# A nanobody against a PilT domain-containing protein

A phenylalanine on a strand of the target, a PilT domain-containing protein from Gammaproteobacteria, sat at the center of this site. Several nanobody side chains gathered around its ring, while the CDR3 loop paired with its backbone. Structures and outcomes alike came from computer prediction, not from measurement.

Target sequence: MELLDDPTSEIYFSLASLWEIAIKSSLGKPDFDIDVEALEQGLIQVGCRMLAIELPHILKQAQYPFIHRDPFDRLLMAQAEVENVFFMTADTMILKYQKPYIIDVRSYKN

Starting nanobody: QVQLVESGGGSVQAGGSLRLSCAASGSISSFFVVGWYRQAPGKQRELVAAIASDGSTNYADFVKGRFTISRDNAKNTVYLQMNSLKPEDTAVYYCKAARGGGFVPVGVSGYWGQGTQVTVSS

Modelled complex:
């Protein structure tokens, strides 16, 4: 049953990120009209996996101090912490939390 | 196929030092980030320190300057130098390496090692 030769790094996207994009699209801005269902399908096609929102994520984010009031940012960080994944971002507001699992994508030299 | 092998664990008295090593079967420089995690009995696994491919480092708050993560690309190894060890540092320590990239807010899981036991007696 073991057919995997070498598991590659798994890349996740959060349902919380899709939720935030859907909200921004619903605000009616002409340059922000994203089909969230198509985006999800495209991410799956390139090999990303969706990270669903679970109760431990919700409970964890509630423990964070209120440095940043954006509920989506808090939830994304909580998911990364609970699921033991690195959270890669260029968002300077998220980087201000200074959590060890929050990694600045500009630190990557491909 | 990538394999990570941790070593350097053992028993020390409080105040002592240990250096953990994480040796990779593939090129360690091909990973965006390498991190050390730990898991004490009955507790959830937690990130201790991480080093990115540009050499930048991140540490958990409980480290308080006691640990240093470093990378030696020639030896294909990432180290965790642990000084001023306390009994609460007792745990299995795991190495994790992940590939990743881009500017989107994404999570990246990666390859885990088998772990190395660290025991700090008072």
């Amino acid at each position: 049953m073991e057919l995997l030769d070498d598991p590659t790094s798994e890349i996740y996207f959060s349902l919380a990120s899709l939720w935030e994009i859907a909200i921004k699209s619903s605000l009616g801005k002409p340059d922000f009209d994203i089909d969230v269902e198509a985006l999800e399908q495209g991410l799956i096609q390139v090999g990303c996996r969706m990270l669903a929102i679970e109760l431990p994520h919700i409970l964890k984010q509630a423990q964070y101090p209120f440095i940043h009031r954006d509920p989506f940012d808090r939830l994304l960080m909580a998911q990364a912490e609970v699921e033991n994944v690195f959270f890669m971002t260029a968002d300077t507001m998220i980087l201000k939390y200074q959590k060890p699992y929050i990694i600045d994508v500009r630190s990557y030299k491909n | 196929q990538v394999q990570l092998v941790e070593s350097g664990g053992g028993s020390v008295q409080a105040g002592g030092s240990l250096r953990l090593s994480c040796a990779a079967s593939g090129s360690i420089s091909s990973f965006f980030v390498v991190g050390w995690y730990r898991q004490a009995p009955g507790k959830q696994r937690e990130l201790v320190a991480a080093i990115a491919s540009d050499g930048s480092t991140n540490y958990a708050d409980f480290v308080k300057g006691r640990f240093t993560i470093s990378r030696d690309n020639a030896k294909n190894t990432v180290y965790l130098q642990m000084n001023s060890l306390k009994p609460e540092d007792t745990a299995v320590y795991y190495c994790k390496a992940a590939r990743g990239g881009g500017f989107v807010p994404v999570g990246v899981s990666g390859y885990w090692g088998q772990g190395t036991q660290v025991t700090v007696s008072s």

Numbering is sequential along each chain rather than by an antibody scheme. All replacements were in the binder, and each design was compared with the parent, the best sequence up to that point.

## 1. S53Y and Y59V

In CDR2, Ser53 hydrogen-bonded to the backbone of target Ser107 and Lys109, while Tyr59 only grazed target Pro100. With both replaced, computed binding went down. No reliable pose emerged, so neither a crowding tyrosine at 53 nor the loss of the ring at 59 could be singled out.

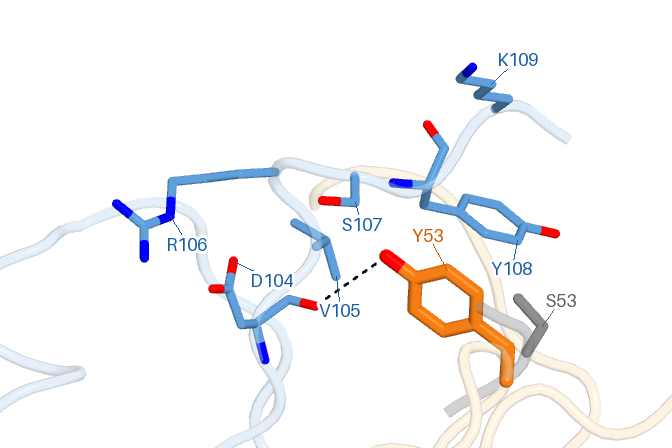
S53Y near target Ser107 and Lys109, with the old side chain gray, the new one orange and target residues blue. In every panel, a dashed line is a polar contact in that particular model; some don't hold up in repeat predictions, and the text doesn't count them.

## 2. S56G and S109I

Ser56 in CDR2 hydrogen-bonded to target Ser107, and Ser109 in CDR3 paired backbone to backbone with target Glu10. The design underperformed in silico and could not be placed with confidence. Both hydroxyls were gone, but which loss mattered, if either, was unclear.

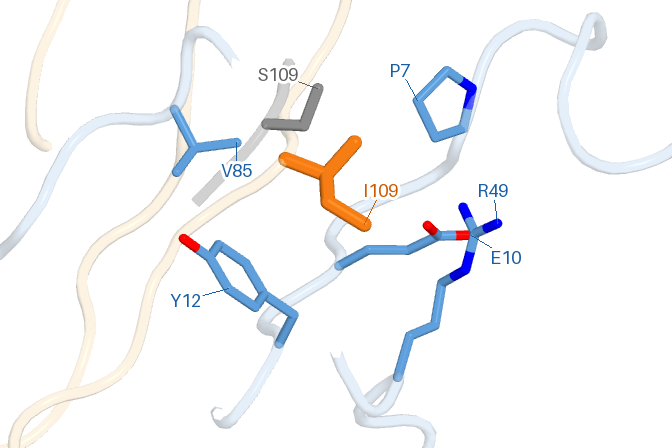
S109I beside target Glu10, Tyr12 and Val85.

## 3. S53Q and G107S

Ser53 was replaced along with CDR3's Gly107, whose backbone bonded to that of target Tyr12. The predicted effect was negative. With the pose uncertain, contacts offered no explanation.

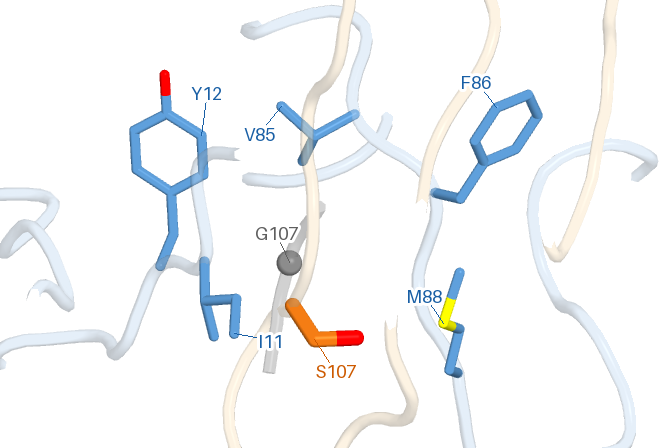
G107S near target Tyr12, Val85 and Phe86.

## 4. S53D and S56V

Both CDR2 serines had hydrogen-bonded to target Ser107. Replacing them left predicted affinity about level. Neither new residue kept a stable contact, suggesting that these peripheral bonds were dispensable, perhaps because water could satisfy the same groups.

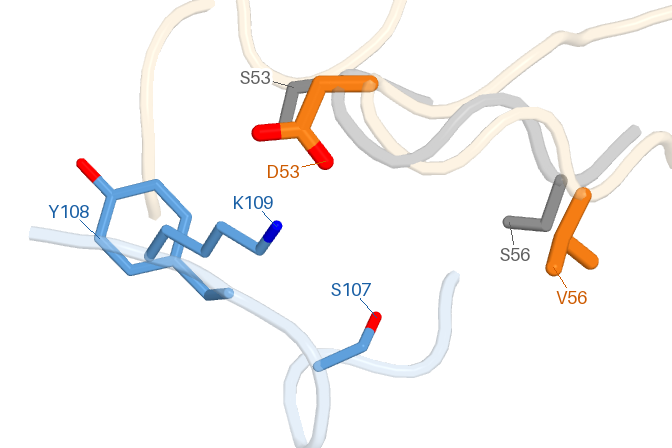
S53D and S56V beside target Ser107, Tyr108 and Lys109.

## 5. G100F and F103L

In CDR3, Gly100 brushed target Met88 and Tyr108, and Phe103 brushed target Val105. Computed binding hardly moved. Phe100 lay against target Tyr108 and Leu103 skimmed target Ile11, but binder Pro105 left target Phe87, so gains and losses may have canceled.

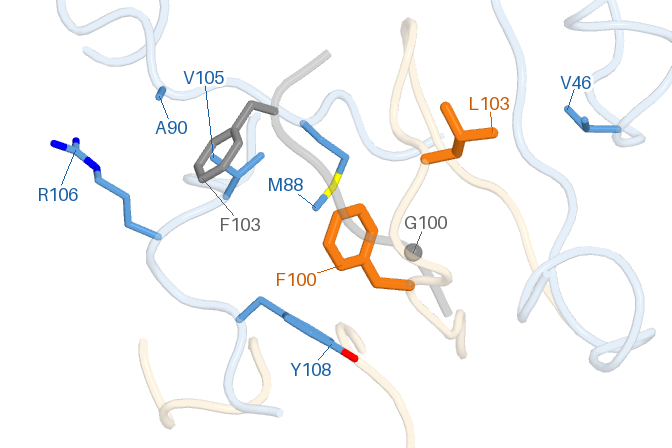
G100F and F103L among target Met88, Val105 and Tyr108.

## 6. P105M and S109A

CDR3's Pro105 rested on target Phe87, and Ser109 paired with target Glu10. The predicted effect was neutral. Met105 reached target Phe13 and Ser17, while Ala109 kept its backbone bond and touched target Glu10 and Tyr12. Binder Val106 lost its backbone bond to target Met88, possibly offsetting the new packing.

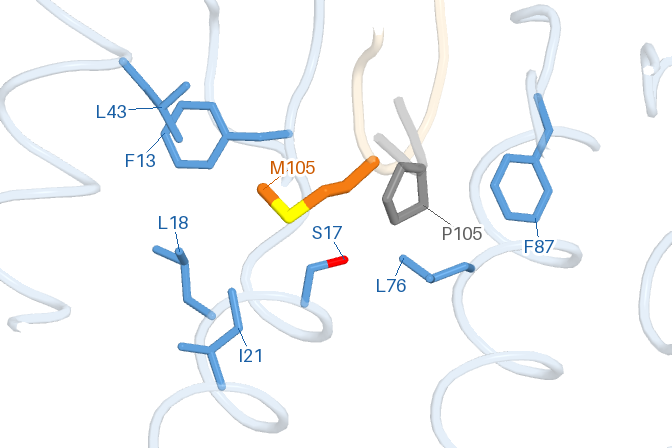
P105M near target Phe13, Ser17 and Phe87.

## 7. R99Y and P105H

Arg99 in CDR3 bonded through its backbone to target Ser9, and Pro105 lay against target Phe87. This design was predicted to bind better and became the parent.

Tyr99 kept the backbone bond. His105 still met target Phe87 and added hydrogen bonds to target Thr89 and the backbone of target Met88. Unlike proline, histidine has a backbone NH and a polar ring, making it the likelier contributor, although it was not tested alone.

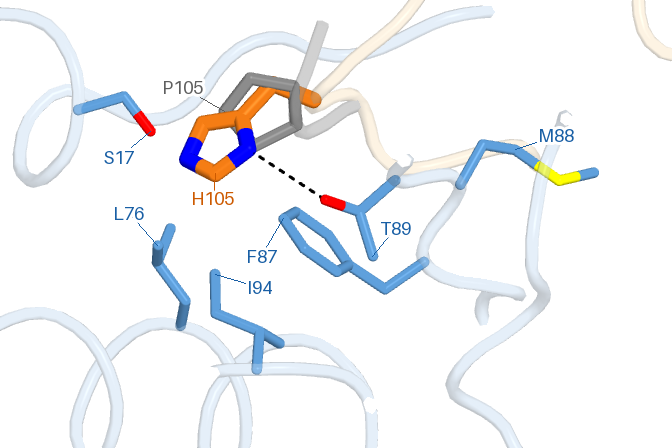
P105H beside target Phe87, Met88 and Thr89.

## 8. G107F

Gly107, lacking a side chain, held target Tyr12 only through the backbone. With phenylalanine there, predicted affinity was much higher, and the replacement was carried forward.

The backbone bond survived, and the ring settled among target Tyr12, Ser14, Leu51, Leu76, Gln79, Ala80, Val85 and Phe87. It probably filled a largely hydrophobic pocket that glycine had left vacant. The small, polar serine of design 3 could not have buried comparable surface.

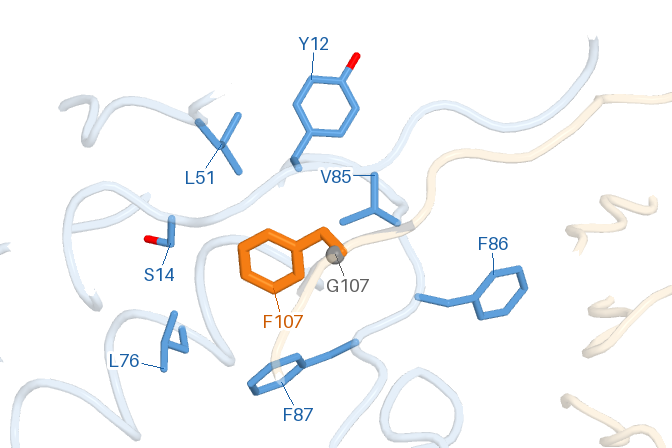
G107F among target Tyr12, Leu51, Leu76, Val85 and Phe87.

## 9. H105Y and S109D

His105 touched target Leu76 and Phe87 and hydrogen-bonded to target Met88 and Thr89; Ser109 bonded to the backbone of target Glu10. The design matched the parent in silico. Tyr105 traded target Leu76 and Thr89 for Ile94. Asp109 gained contacts with target Ser9 and Val85 but put negative charge near Glu10, which may have erased any benefit.

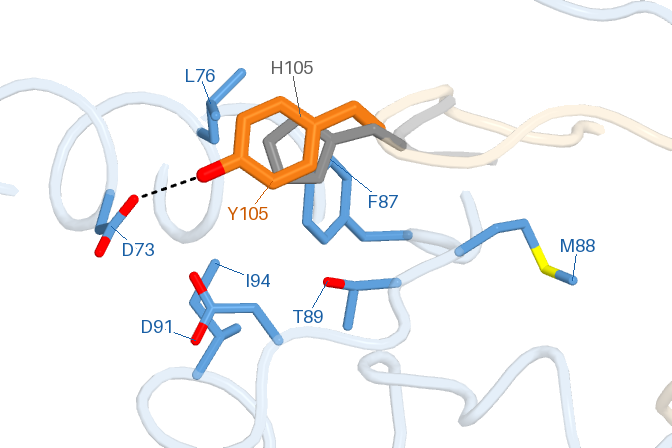
H105Y near target Phe87, Thr89 and Ile94.

## 10. Y99N

In the current parent, Tyr99 leaned on target Asp6. Computed binding was essentially unchanged with asparagine. The shorter side chain only skimmed target Asp6 and Ser9, implying that the ring contributed little.

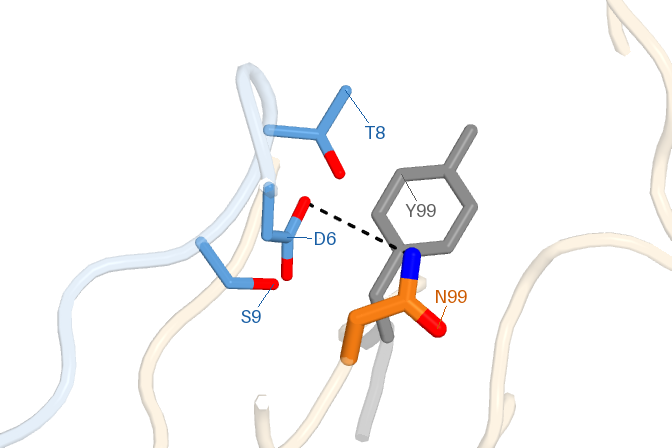
Y99N beside target Asp6, Thr8 and Ser9.

## 11. G110S

Gly110 in CDR3 made only glancing contact with target Thr8, Ser9 and Glu10. The serine variant was predicted to bind far worse. Ser110 still grazed target Thr8 and Ser9, but binder Ser109 lost a hydrogen bond to the backbone of target Glu10. That seemed too little to explain the drop; glycine may allow a backbone shape that serine adopts poorly.

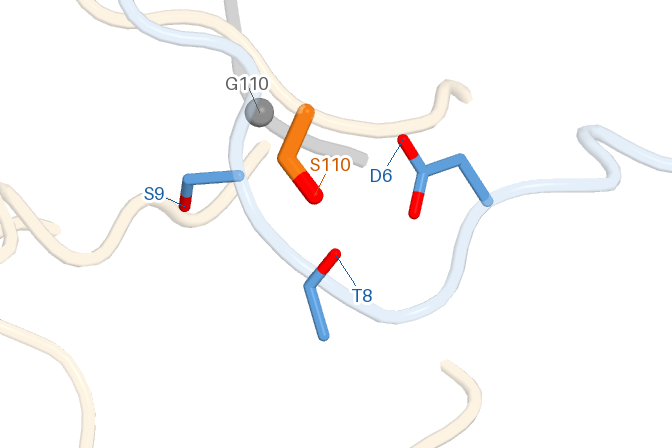
G110S near target Asp6, Thr8 and Ser9.

## 12. F107G and V108G

Phe107 occupied the target pocket, while its neighbor Val108 touched target Met88 and paired with the backbone of target Phe86. Computed binding fell sharply, and no dependable pose was found. Emptying the pocket presumably undid the gain of design 8, and consecutive glycines may also have loosened the strand.

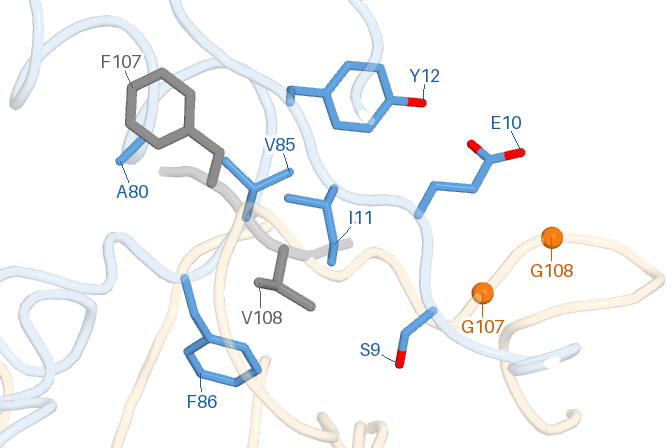
F107G and V108G, laid onto the parent's pose, near target Tyr12, Val85 and Phe86.

## 13. F32I and D54Q

Phe32 in CDR1 covered target Met88, Ile103, Val105 and Tyr108, and Asp54 in CDR2 hydrogen-bonded to target Ser107. Predicted affinity held steady. Ile32 retained only target Tyr108, while Gln54 touched that residue and paired with the backbone of target Ser107. New CDR2 contacts may have compensated for the missing ring.

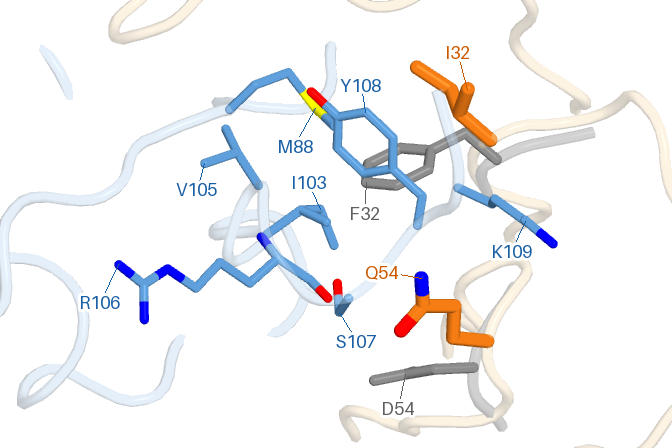
F32I and D54Q near target Met88, Ile103, Ser107 and Tyr108.

## 14. Y99H and H105F

Tyr99 lay on target Asp6, and His105 combined packing with its hydrogen bond to target Thr89. The predicted effect was strongly negative. His99 made a backbone bond to target Ser9. Phe105 kept target Phe87 and Met88 but exchanged Leu76 and Thr89 for Asp91 and Ile94.

Tyrosine had also lost the Thr89 bond in design 9, so that loss alone was an insufficient explanation. A wholly nonpolar ring beside target Asp91 may have been costly, though His99 could share the blame.

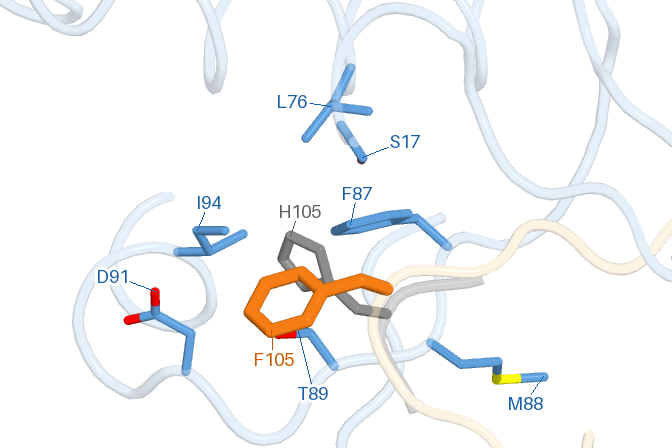
H105F among target Phe87, Thr89, Asp91 and Ile94.

## 15. S29Y and A50S

Ser29 in CDR1 brushed target Asn110, and Ala50 in CDR2 brushed target Phe86 and Pro100. The design performed like the parent in silico. Tyr29 found no lasting partner. Ser50 hydrogen-bonded to the backbone of target Pro100, but binder Asp54 lost its bond to target Ser107, perhaps an even trade.

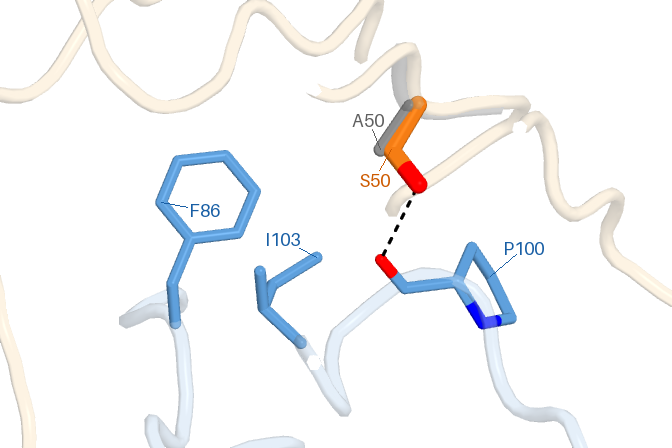
A50S near target Phe86, Pro100 and Ile103.

## 16. V33S and V106F

Val33 in CDR1 sat against target Phe86 and Ile103. Val106 in CDR3 touched target Ile11 and Met88 and paired with the latter's backbone. Predicted affinity was much lower, and the pose became uncertain. Serine may have weakened a hydrophobic contact, or phenylalanine may have overfilled a tight space.

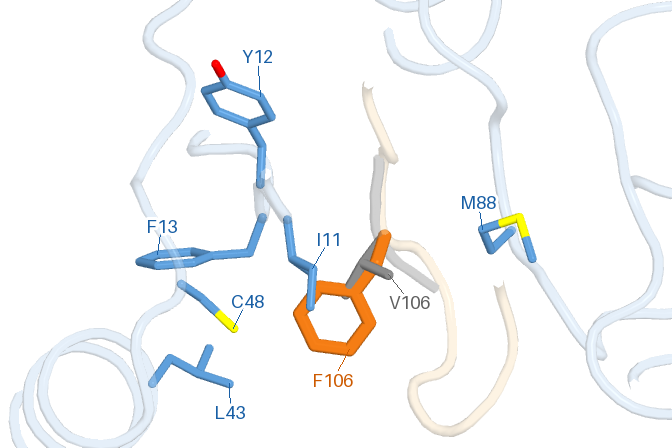
V106F among target Ile11, Phe13 and Met88.

## 17. Y99R and Y111N

These CDR3 tyrosines rested on target Asp6 and Thr8, respectively. Computed binding showed no clear change. Arg99 formed a salt bridge with target Asp6, and Asn111 kept the Thr8 contact. Neither ring appeared essential, and the ion pair, probably exposed to water, brought no evident gain.

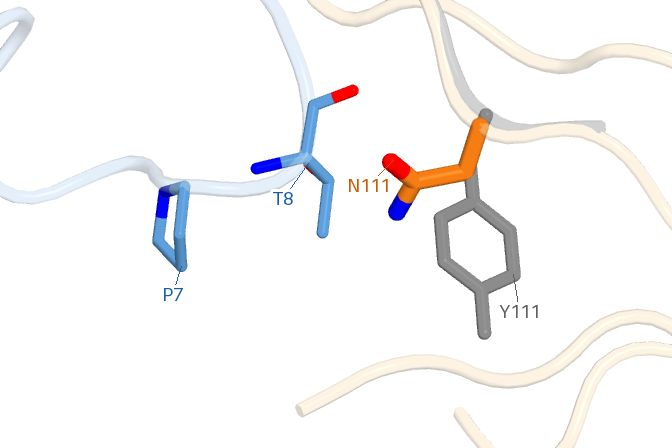
Y111N beside target Pro7 and Thr8.

## 18. G101S and S109N

In CDR3, Gly101 grazed target Ile11, and Ser109 bonded to the backbone of target Glu10. The design outperformed the parent in silico, and both replacements were kept.

Ser101 rested against target Ile11. Asn109 preserved the backbone pairing, hydrogen-bonded to target Glu10 and touched target Val85. Its neutral amide plausibly suited the acidic neighbor better than aspartate had, although neither replacement was isolated.

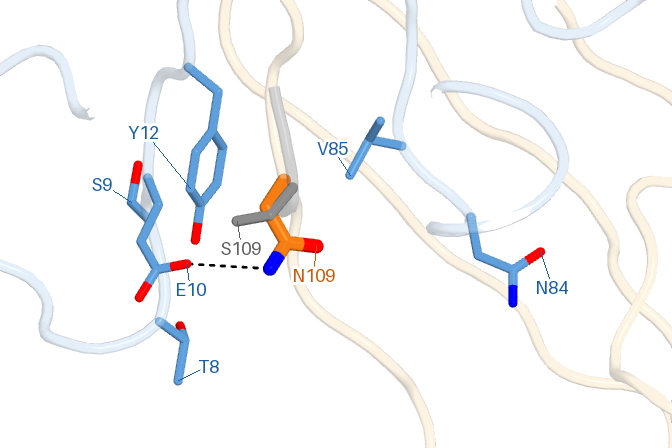
S109N near target Glu10, Tyr12 and Val85.

## What the target wants from a binder

Design 18 was the best overall, carrying R99Y, G101S, P105H, G107F and S109N. Its interface was modelled confidently, and it was predicted to bind far better than the starting nanobody.

Final nanobody: QVQLVESGGGSVQAGGSLRLSCAASGSISSFFVVGWYRQAPGKQRELVAAIASDGSTNYADFVKGRFTISRDNAKNTVYLQMNSLKPEDTAVYYCKAAYGSGFVHVFVNGYWGQGTQVTVSS

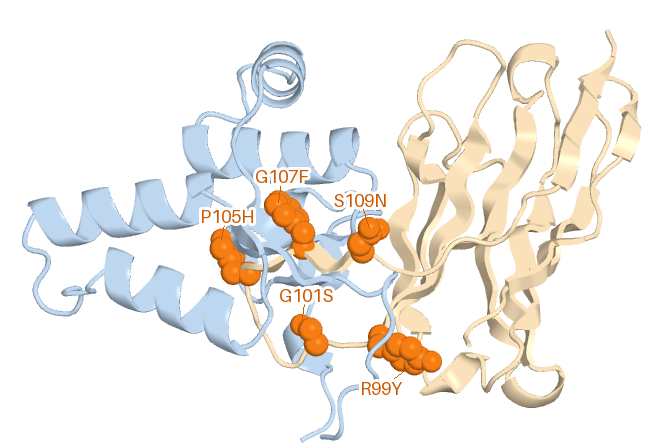
The final complex, with the target pale blue, the binder pale orange and side chains that differ from the start as orange spheres.

The predictions favored a CDR3 whose residues 105 to 109 paired with two target strands, at Glu10 and Tyr12 on one and Phe86 and Met88 on the other. The clearest preference was for phenylalanine at binder 107, in the pocket lined by target Tyr12, Leu51, Leu76, Val85 and Phe87. They also favored, in paired replacements, a ring with a polar group at binder 105, a neutral amide at 109 and serine at 101. Binder positions 99 and 111 and several CDR2 contacts appeared tolerant.

The predictions argued for keeping glycine at binder 110 and, less directly, valines at 33, 106 and 108 against the hydrophobic target surface of Ile11, Phe86, Met88 and Ile103. They disfavored emptying the pocket or adding a side chain at 110 and, more tentatively, placing phenylalanine at 105 or 106.